Client: The target is a mitochondrial-like thioredoxin O1 from Pentapetalae, and the site is a mostly helical patch on its surface.

Target sequence: MTDCFTELPTTGSAENVALWSWLITGPSNIVSIESEEQFNTSLRKVQDESLPAIFYFTAVWCGPCRLLSPVIGQLSEKYPHVTTYKVDIDKEGLGNALSKLNIHSVPTLHFFQNGKKTSEVIGADVQRLKDTMEELYK

Starting minibinder, 69 residues: DPEIERLLREAEREIEKLPPGDPHRQPAQRVFNFLLSVIENIPEFSEEIRRAIRELLREIIESLRAASQ

Here is the predicted structure of the unmutated complex.
């Protein structure tokens, strides 16, 4: 299950590519983590401000993540007060943070409530993901 | 979505064609079961989700047909 999917746009127009990118990135409560600094800053903010948040660890080579990522986007629309941080484990510089958090597989989700990690889902378990969000963030 | 229904049936048939010990059977079944869980737990699909479901189903079918050659 390590085969990657490539999503090919049907048009070569730069304007259409920008529109597709906007539609694919989903709602405003999804933040893509691009660096270890951004990851550490985001985690500190969640902890210091006692925020509800989800950290979603994914990779481009993760076949199930291709479906799970938009599912997470759709589910997160029900909880606009919860920020979801999408973390690509293959981004350079994240290795120390990922090792400290024991992230050994994708997809993995960490759920924060009141600034503390209260639950996790390891693997592509949509039922548990949905149930956990309803329990923690309703 | 009638295409998703057709692809689900086709993928199920391809999995059933594999002998019980085939190394492709368990991985294909796990992905198929994941797809079913999405369908059961997400009653309304965005177009992005529908496309992702169709693409995964097509990949399962294609991979299993190549394995059975």
């Amino acid at each position: 299950m390590t085969d990657c999917f490539t999503e090919l746009p049907t048009t070569g127009s730069a304007e259409n590519v920008a529109l597709w990118s906007w539609l694919i990135t989903g709602p405003s409560n999804i933040v893509s983590i691009e660096s270890e600094e951004q990851f550490n800053t985001s985690l500190r903010k969640v902890q210091d401000e006692s925020l509800p948040a989800i950290f979603y660890f994914t990779a481009v080579w993760c076949g199930p993540c291709r479906l799970l990522s938009p599912v997470i986007g759709q589910l997160s629309e029900k909880y606009p007060h919860v920020t979801t941080y999408k973390v690509d484990i293959d981004k350079e510089g994240l290795g120390n943070a990922l090792s400290k958090l024991n992230i050994h597989s994708v997809p993995t989700l960490h759920f924060f409530q009141n600034g503390k990690k209260t639950s996790e889902v390891i693997g592509a378990d949509v039922q548990r993901l949905k149930d956990t969000m309803e329990e923690l963030y309703k | 979505d009638p295409e998703i229904e057709r692809l689900l049936r086709e993928a199920e048939r391809e999995i059933e064609k594999l002998p019980p010990g085939d190394p492709h059977r368990q991985p294909a079944q796990r992905v198929f079961n994941f797809l079913l869980s999405v369908i059961e737990n997400i009653p309304e699909f965005s177009e992005e989700i529908r496309r992702a479901i169709r693409e995964l189903l097509r990949e399962i079918i294609e991979s299993l047909r190549a394995a059975s050659q």

Consultant: The site includes the target's nonpolar Pro64, Leu67, Pro70, Val71 and Val126, alongside its polar Arg66, Gln74, Gln127 and Lys130. All structures and outcomes here are computed estimates of the interface, unsupported by experiment.

Client: What does p.Glu48Phe do in the binder's third helix?

Consultant: The starting design has no reliable placement on the target, so Glu48 has no assignable contacts. The substitution is expected to hurt. The mutant cannot be placed reliably either, so contacts offer no explanation. The start remains the incumbent, the best design so far.

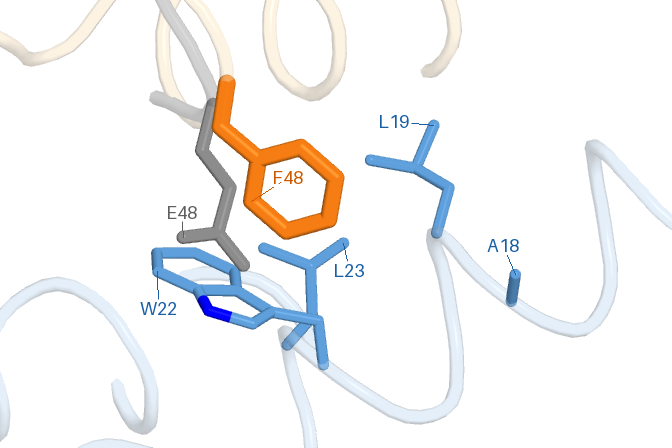
The p.Glu48Phe substitution, with the old binder laid onto the new pose, the old side chain gray, the new one orange, and target Ala18, Leu19, Trp22 and Leu23 blue. Each close-up shows one of several predicted models, with close polar atoms joined by dashes; only those that persist from model to model count as bonds in the text.

Client: And p.Ser37Thr, in the second helix?

Consultant: Ser37 likewise has no dependable partner. Adding a methyl group here is expected to hurt. The binder's position stays uncertain, as does the reason.

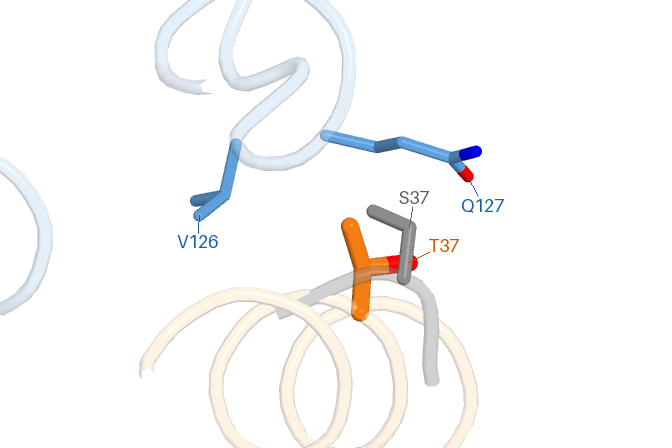
The p.Ser37Thr substitution with target Val126 and Gln127.

Client: What about p.Ile42Gln, in the loop after that helix?

Consultant: What Ile42 touches in the start is unknown. Glutamine is expected to hurt, and it yields no trustworthy pose. Losing a nonpolar side chain may matter, but no contacts confirm that.

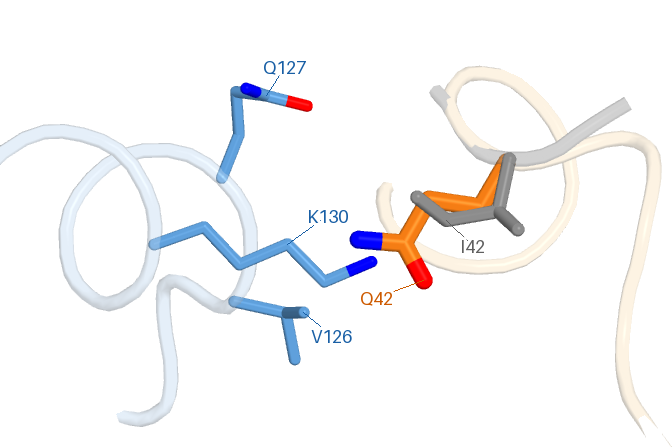
The p.Ile42Gln substitution with target Val126, Gln127 and Lys130, the old binder overlaid on the new pose.

Client: How does p.Asn41Val fare, at the end of the second helix?

Consultant: Asn41 has no contacts that can be trusted. This mutant is expected to help, and it becomes the incumbent. The binder now has a defined pose, with Val41 against target Val126, Gln127 and Lys130 and a backbone hydrogen bond to that lysine. Valine probably suits the target's valine and the hydrocarbon stems of its neighbours better than a polar amide does.

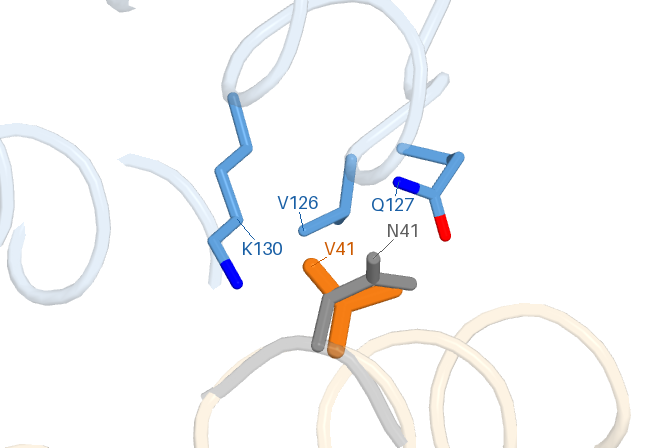
The p.Asn41Val substitution with target Val126, Gln127 and Lys130.

Client: On that background, what comes of p.Ile53Arg in the third helix?

Consultant: Ile53 rests against target Leu67. Arginine is expected to hurt badly, so the incumbent stands. The mutant loses its reliable pose, perhaps because this version of the binder cannot accommodate a long, charged side chain beside the leucine.

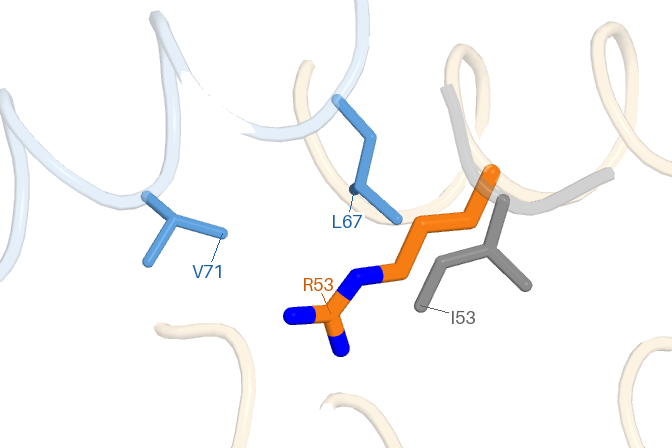
The p.Ile53Arg mutant laid onto the earlier design's pose, with target Leu67 and Val71.

Client: What about p.Leu35Val, in the second helix?

Consultant: Leu35 also lies against target Leu67. Shortening it is expected to help, and Val35 is carried forward. Valine only grazes that leucine, which suggests that less bulk here lets the surrounding surfaces fit together better.

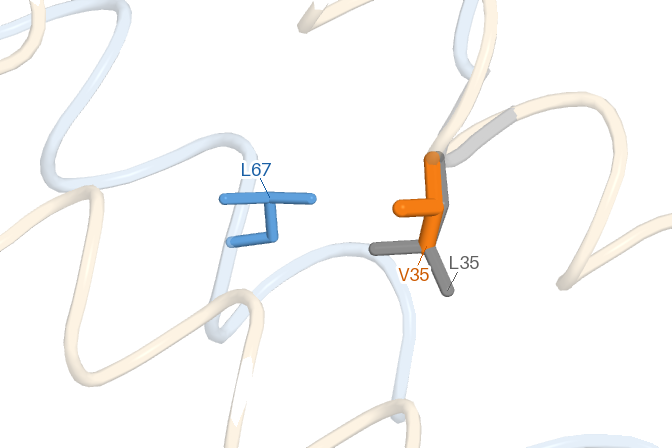
The p.Leu35Val substitution with target Leu67, the old binder overlaid on the new pose.

Client: And p.Ile49Glu, in the third helix?

Consultant: Ile49 nestles against target Pro70, Val71 and Gln74. The substitution is expected to hurt severely and is dropped. No dependable pose remains. A carboxylate is costly to strip of water, and this largely nonpolar patch probably offers little in return.

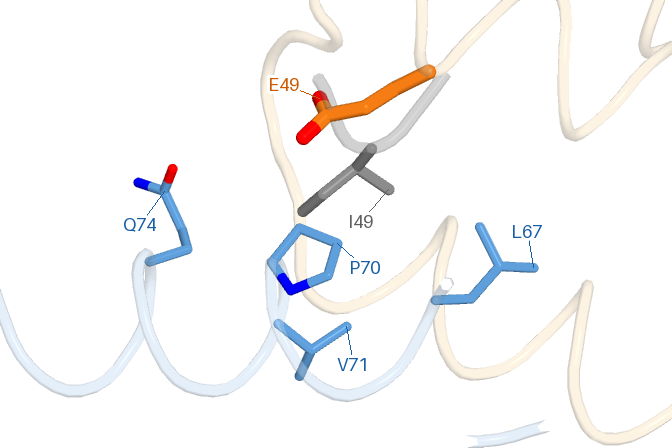
The p.Ile49Glu substitution with target Leu67, Pro70, Val71 and Gln74.

Client: What happens with p.Val35Met?

Consultant: Val35 makes only light contact with target Leu67. Methionine is expected to hurt, so valine stays. Met35 presses against that leucine, and binder Glu55 gains a salt bridge to target Arg66. Added contacts need not make a better design: like leucine before it, methionine may be too bulky here.

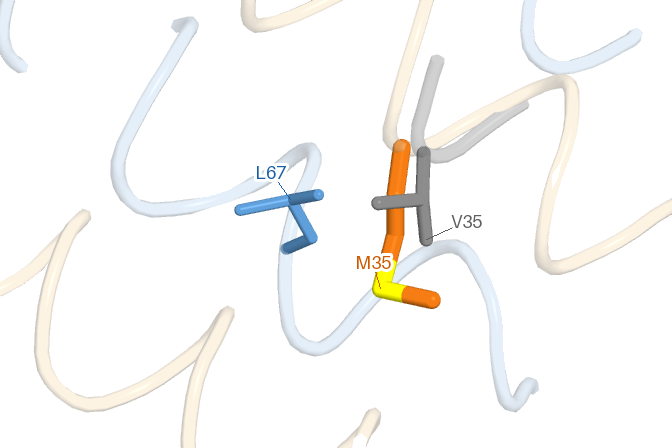
The p.Val35Met substitution with target Leu67.

Client: How about p.Phe45Pro, in the loop between the second and third helices?

Consultant: Phe45 just brushes target Gln74. Proline is expected to help and joins the incumbent. Its own contact with that glutamine is just as light, but binder Val38 now meets target Val71. Proline restricts the backbone, so it may hold the loop in a shape that seats the neighbouring helix.

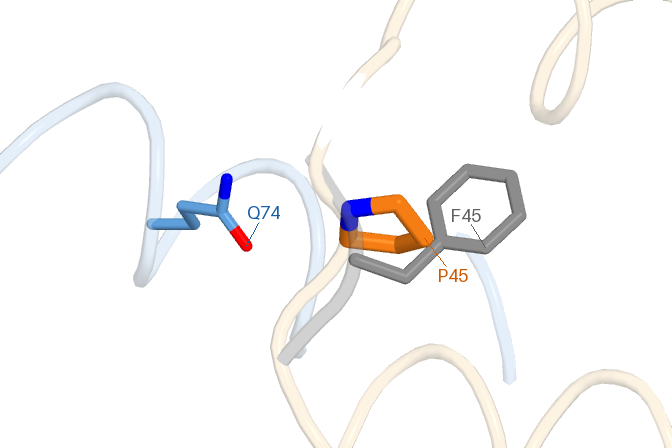
The p.Phe45Pro substitution with target Gln74.

Client: What does p.Val31Asp do in the second helix?

Consultant: Val31 scarcely reaches target Pro64. The change is expected to help, making this mutant the incumbent. Asp31 sits against that proline and binder Leu56 gains contact with target Gly63, while binder Val41 loses its backbone hydrogen bond to target Lys130. The binder may settle toward this end of the site, where a short polar residue could stay partly in water.

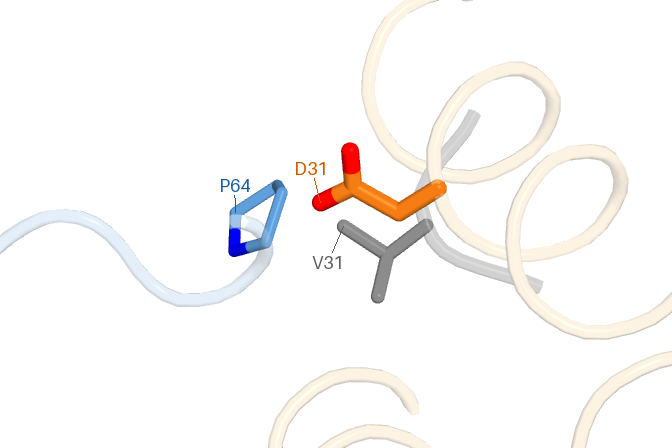
The p.Val31Asp substitution with target Pro64.

Client: And p.Ile49Lys?

Consultant: Ile49 still lies against target Pro70, Val71 and Gln74. Lysine is expected to hurt greatly, so isoleucine stays. The mutant has no reliable placement. Since both charges fare so poorly, the likely need here is nonpolar packing.

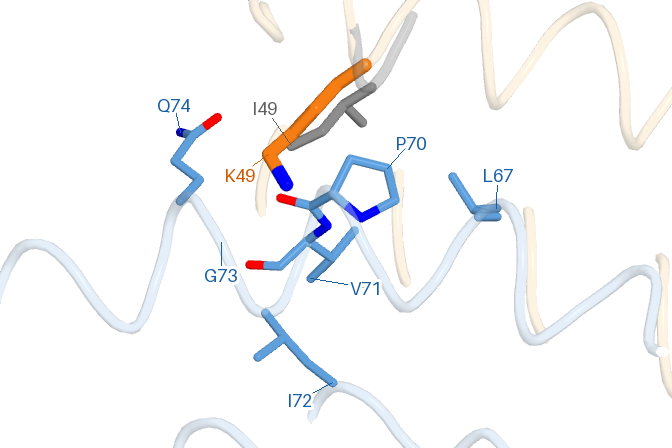
The p.Ile49Lys mutant laid onto the earlier design's pose, with target residues including Leu67, Pro70, Val71 and Gln74.

Client: What is the prediction for p.Val35Ala?

Consultant: Val35 skims target Leu67. Alanine is expected to make little difference, and the incumbent keeps valine. Ala35 skims the same leucine, and binder Val41 regains its backbone hydrogen bond to target Lys130 without evident benefit. This position seems mainly to need a small side chain.

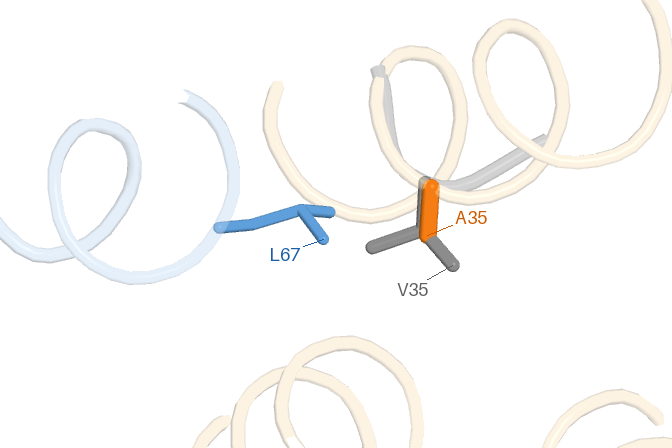
The p.Val35Ala substitution with target Leu67.

Client: What does p.Ile53Arg do in the present incumbent?

Consultant: Ile53 again starts out against target Leu67. This time arginine is expected to help, and it is carried forward. Arg53 keeps the contact, plausibly through its hydrocarbon stem. The binder has acquired Val35, Pro45 and Asp31 since the earlier mutant, and they may give arginine a better fit or charge environment. The contacts do not explain the reversal, and none of those substitutions can be singled out.

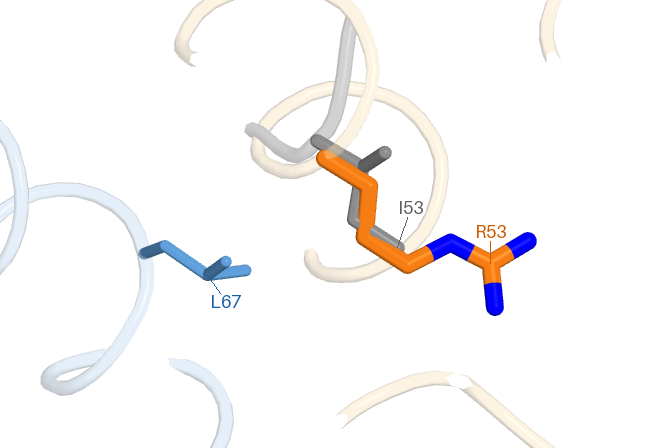
The p.Ile53Arg substitution with target Leu67.

Client: How does p.Asp31Phe compare?

Consultant: Asp31 rests on target Pro64. An aromatic ring here is expected to hurt, so aspartate remains. Phe31 still meets the proline, but binder Phe34 loses its contact with target Val126, and binder Leu56 its contact with target Gly63. The large ring may wedge the surfaces apart.

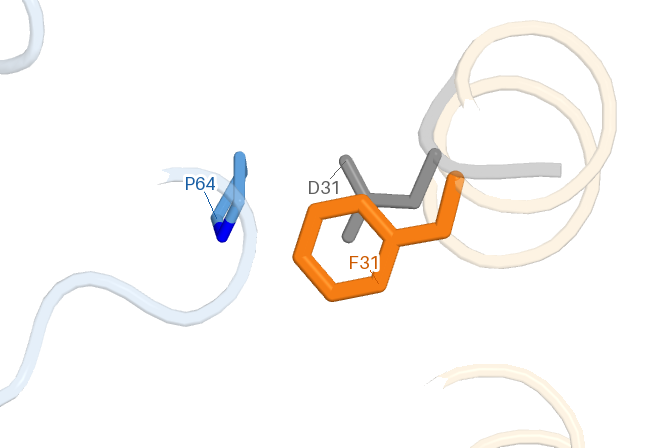
The p.Asp31Phe substitution with target Pro64.

Client: What about p.Pro43Glu, in the loop?

Consultant: Pro43 has no consistent contact with the target. The substitution is expected neither to help nor to hurt, and it is not kept. Glu43 finds no steady partner either, which probably explains the tolerance.

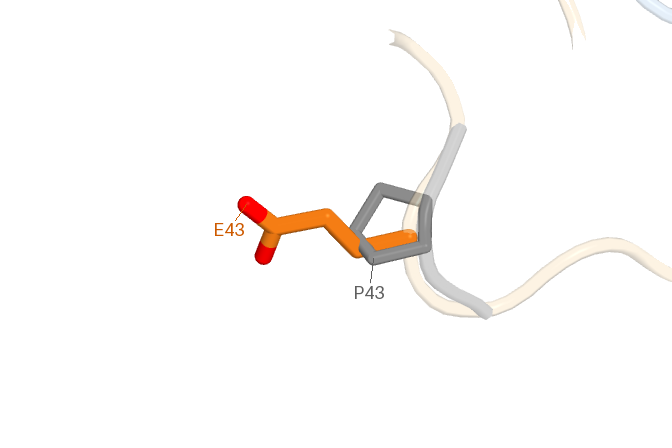
The p.Pro43Glu substitution, with no target residue near enough to draw.

Client: And p.Pro45Leu, further along that loop?

Consultant: Pro45 lightly touches target Gln74. Replacing it is expected to hurt, and the incumbent holds. Leu45 touches that glutamine just as lightly. Phenylalanine, proline and leucine all make similar contact, so proline's advantage probably lies in backbone shape.

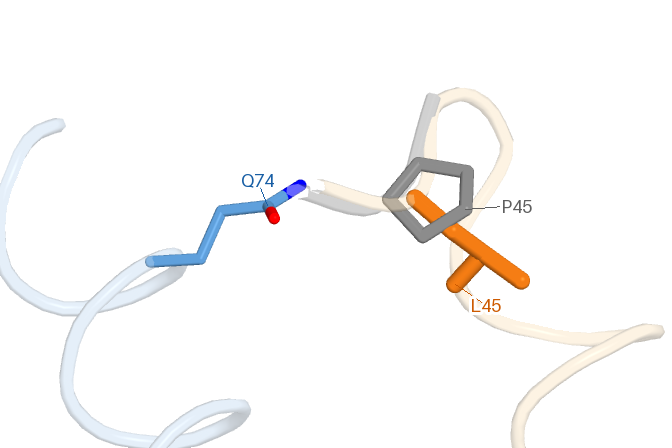
The p.Pro45Leu substitution with target Gln74.

Client: What follows from p.Glu48Asp?

Consultant: In the incumbent, Glu48 leans on target Pro70. The expected effect is neutral, so glutamate stays. The shorter Asp48 hardly reaches the proline, suggesting that this contact contributes little, at least while the charge is preserved.

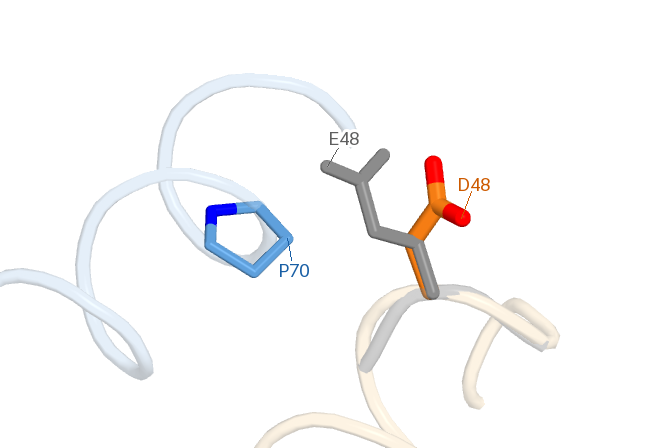
The p.Glu48Asp substitution with target Pro70.

Client: And p.Glu59Asp, further along the third helix?

Consultant: Glu59 forms a salt bridge with target Arg66. Little change is expected, and the incumbent is retained. Asp59 has no lasting target contact, and binder Leu56 loses touch with target Gly63. The bridge may be worth little because water competes for both charges.

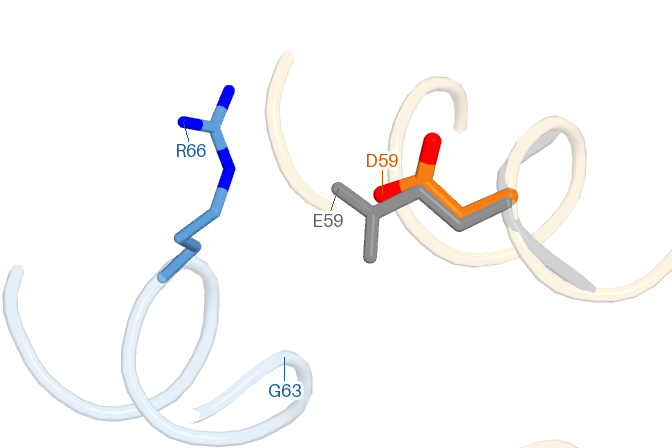
The p.Glu59Asp substitution with target Gly63 and Arg66.

Client: How does p.Ile42Val fare?

Consultant: Ile42 now lies against target Val71 and Leu75. Valine is expected to leave things about level, so isoleucine stays. Val42 makes only glancing contact with target Val71 and Gln74. A smaller nonpolar residue appears sufficient, whereas polar glutamine is disfavored in the starting design.

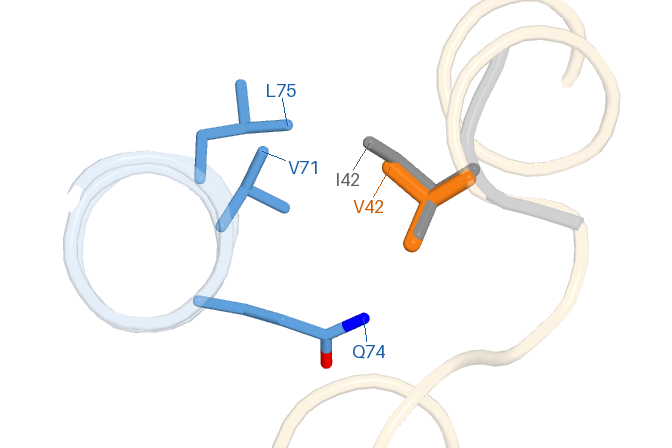
The p.Ile42Val substitution with target Val71, Gln74 and Leu75.

Client: Which design comes out best overall?

Consultant: The incumbent carrying p.Val31Asp, p.Leu35Val, p.Asn41Val, p.Phe45Pro and p.Ile53Arg. It is predicted to be far better than the start, with a confidently modelled interface.

Its sequence: DPEIERLLREAEREIEKLPPGDPHRQPAQRDFNFVLSVIEVIPEPSEEIRRARRELLREIIESLRAASQ

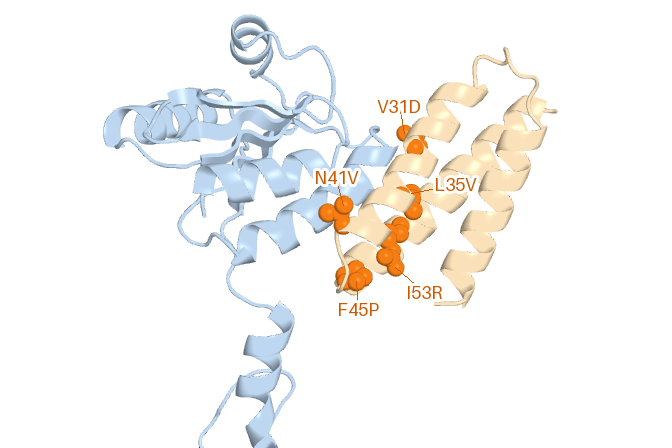
The whole final complex, with the target pale blue, the binder pale orange, and side chains that differ from the start as orange spheres.

Client: What does this target want from a binder?

Consultant: The predictions favor a largely nonpolar face built from two helices and their connecting loop. On the second helix, binder Phe34 covers target Pro64, Leu67, Leu68, Ala124 and Val126, while binder Val38 spans target Leu67, Val71 and Val126. On the third, binder Ala52 and Leu56 also meet target Leu67. In the loop, binder Glu44 and Ser46 make backbone hydrogen bonds to target Gln74. None of these binder positions is varied, so their roles rest on the modelled structure alone.

Among the varied binder positions, the predictions favor isoleucine at 49, valine at 41, and isoleucine or valine at 42 for nonpolar packing. They also favor a small residue at 35, proline at 45 and aspartate at 31. Arginine at 53 is favored only in the later background and is expected to hurt badly in the earlier one. Glutamate is tolerated at 43, as is aspartate at 48 or 59.

They argue most firmly against either charge at binder position 49. They also disfavor leucine or methionine at 35, phenylalanine at 31, and phenylalanine or leucine at 45. Threonine at 37, glutamine at 42 and phenylalanine at 48 are expected to hurt too, though that evidence comes only from designs without a reliable pose.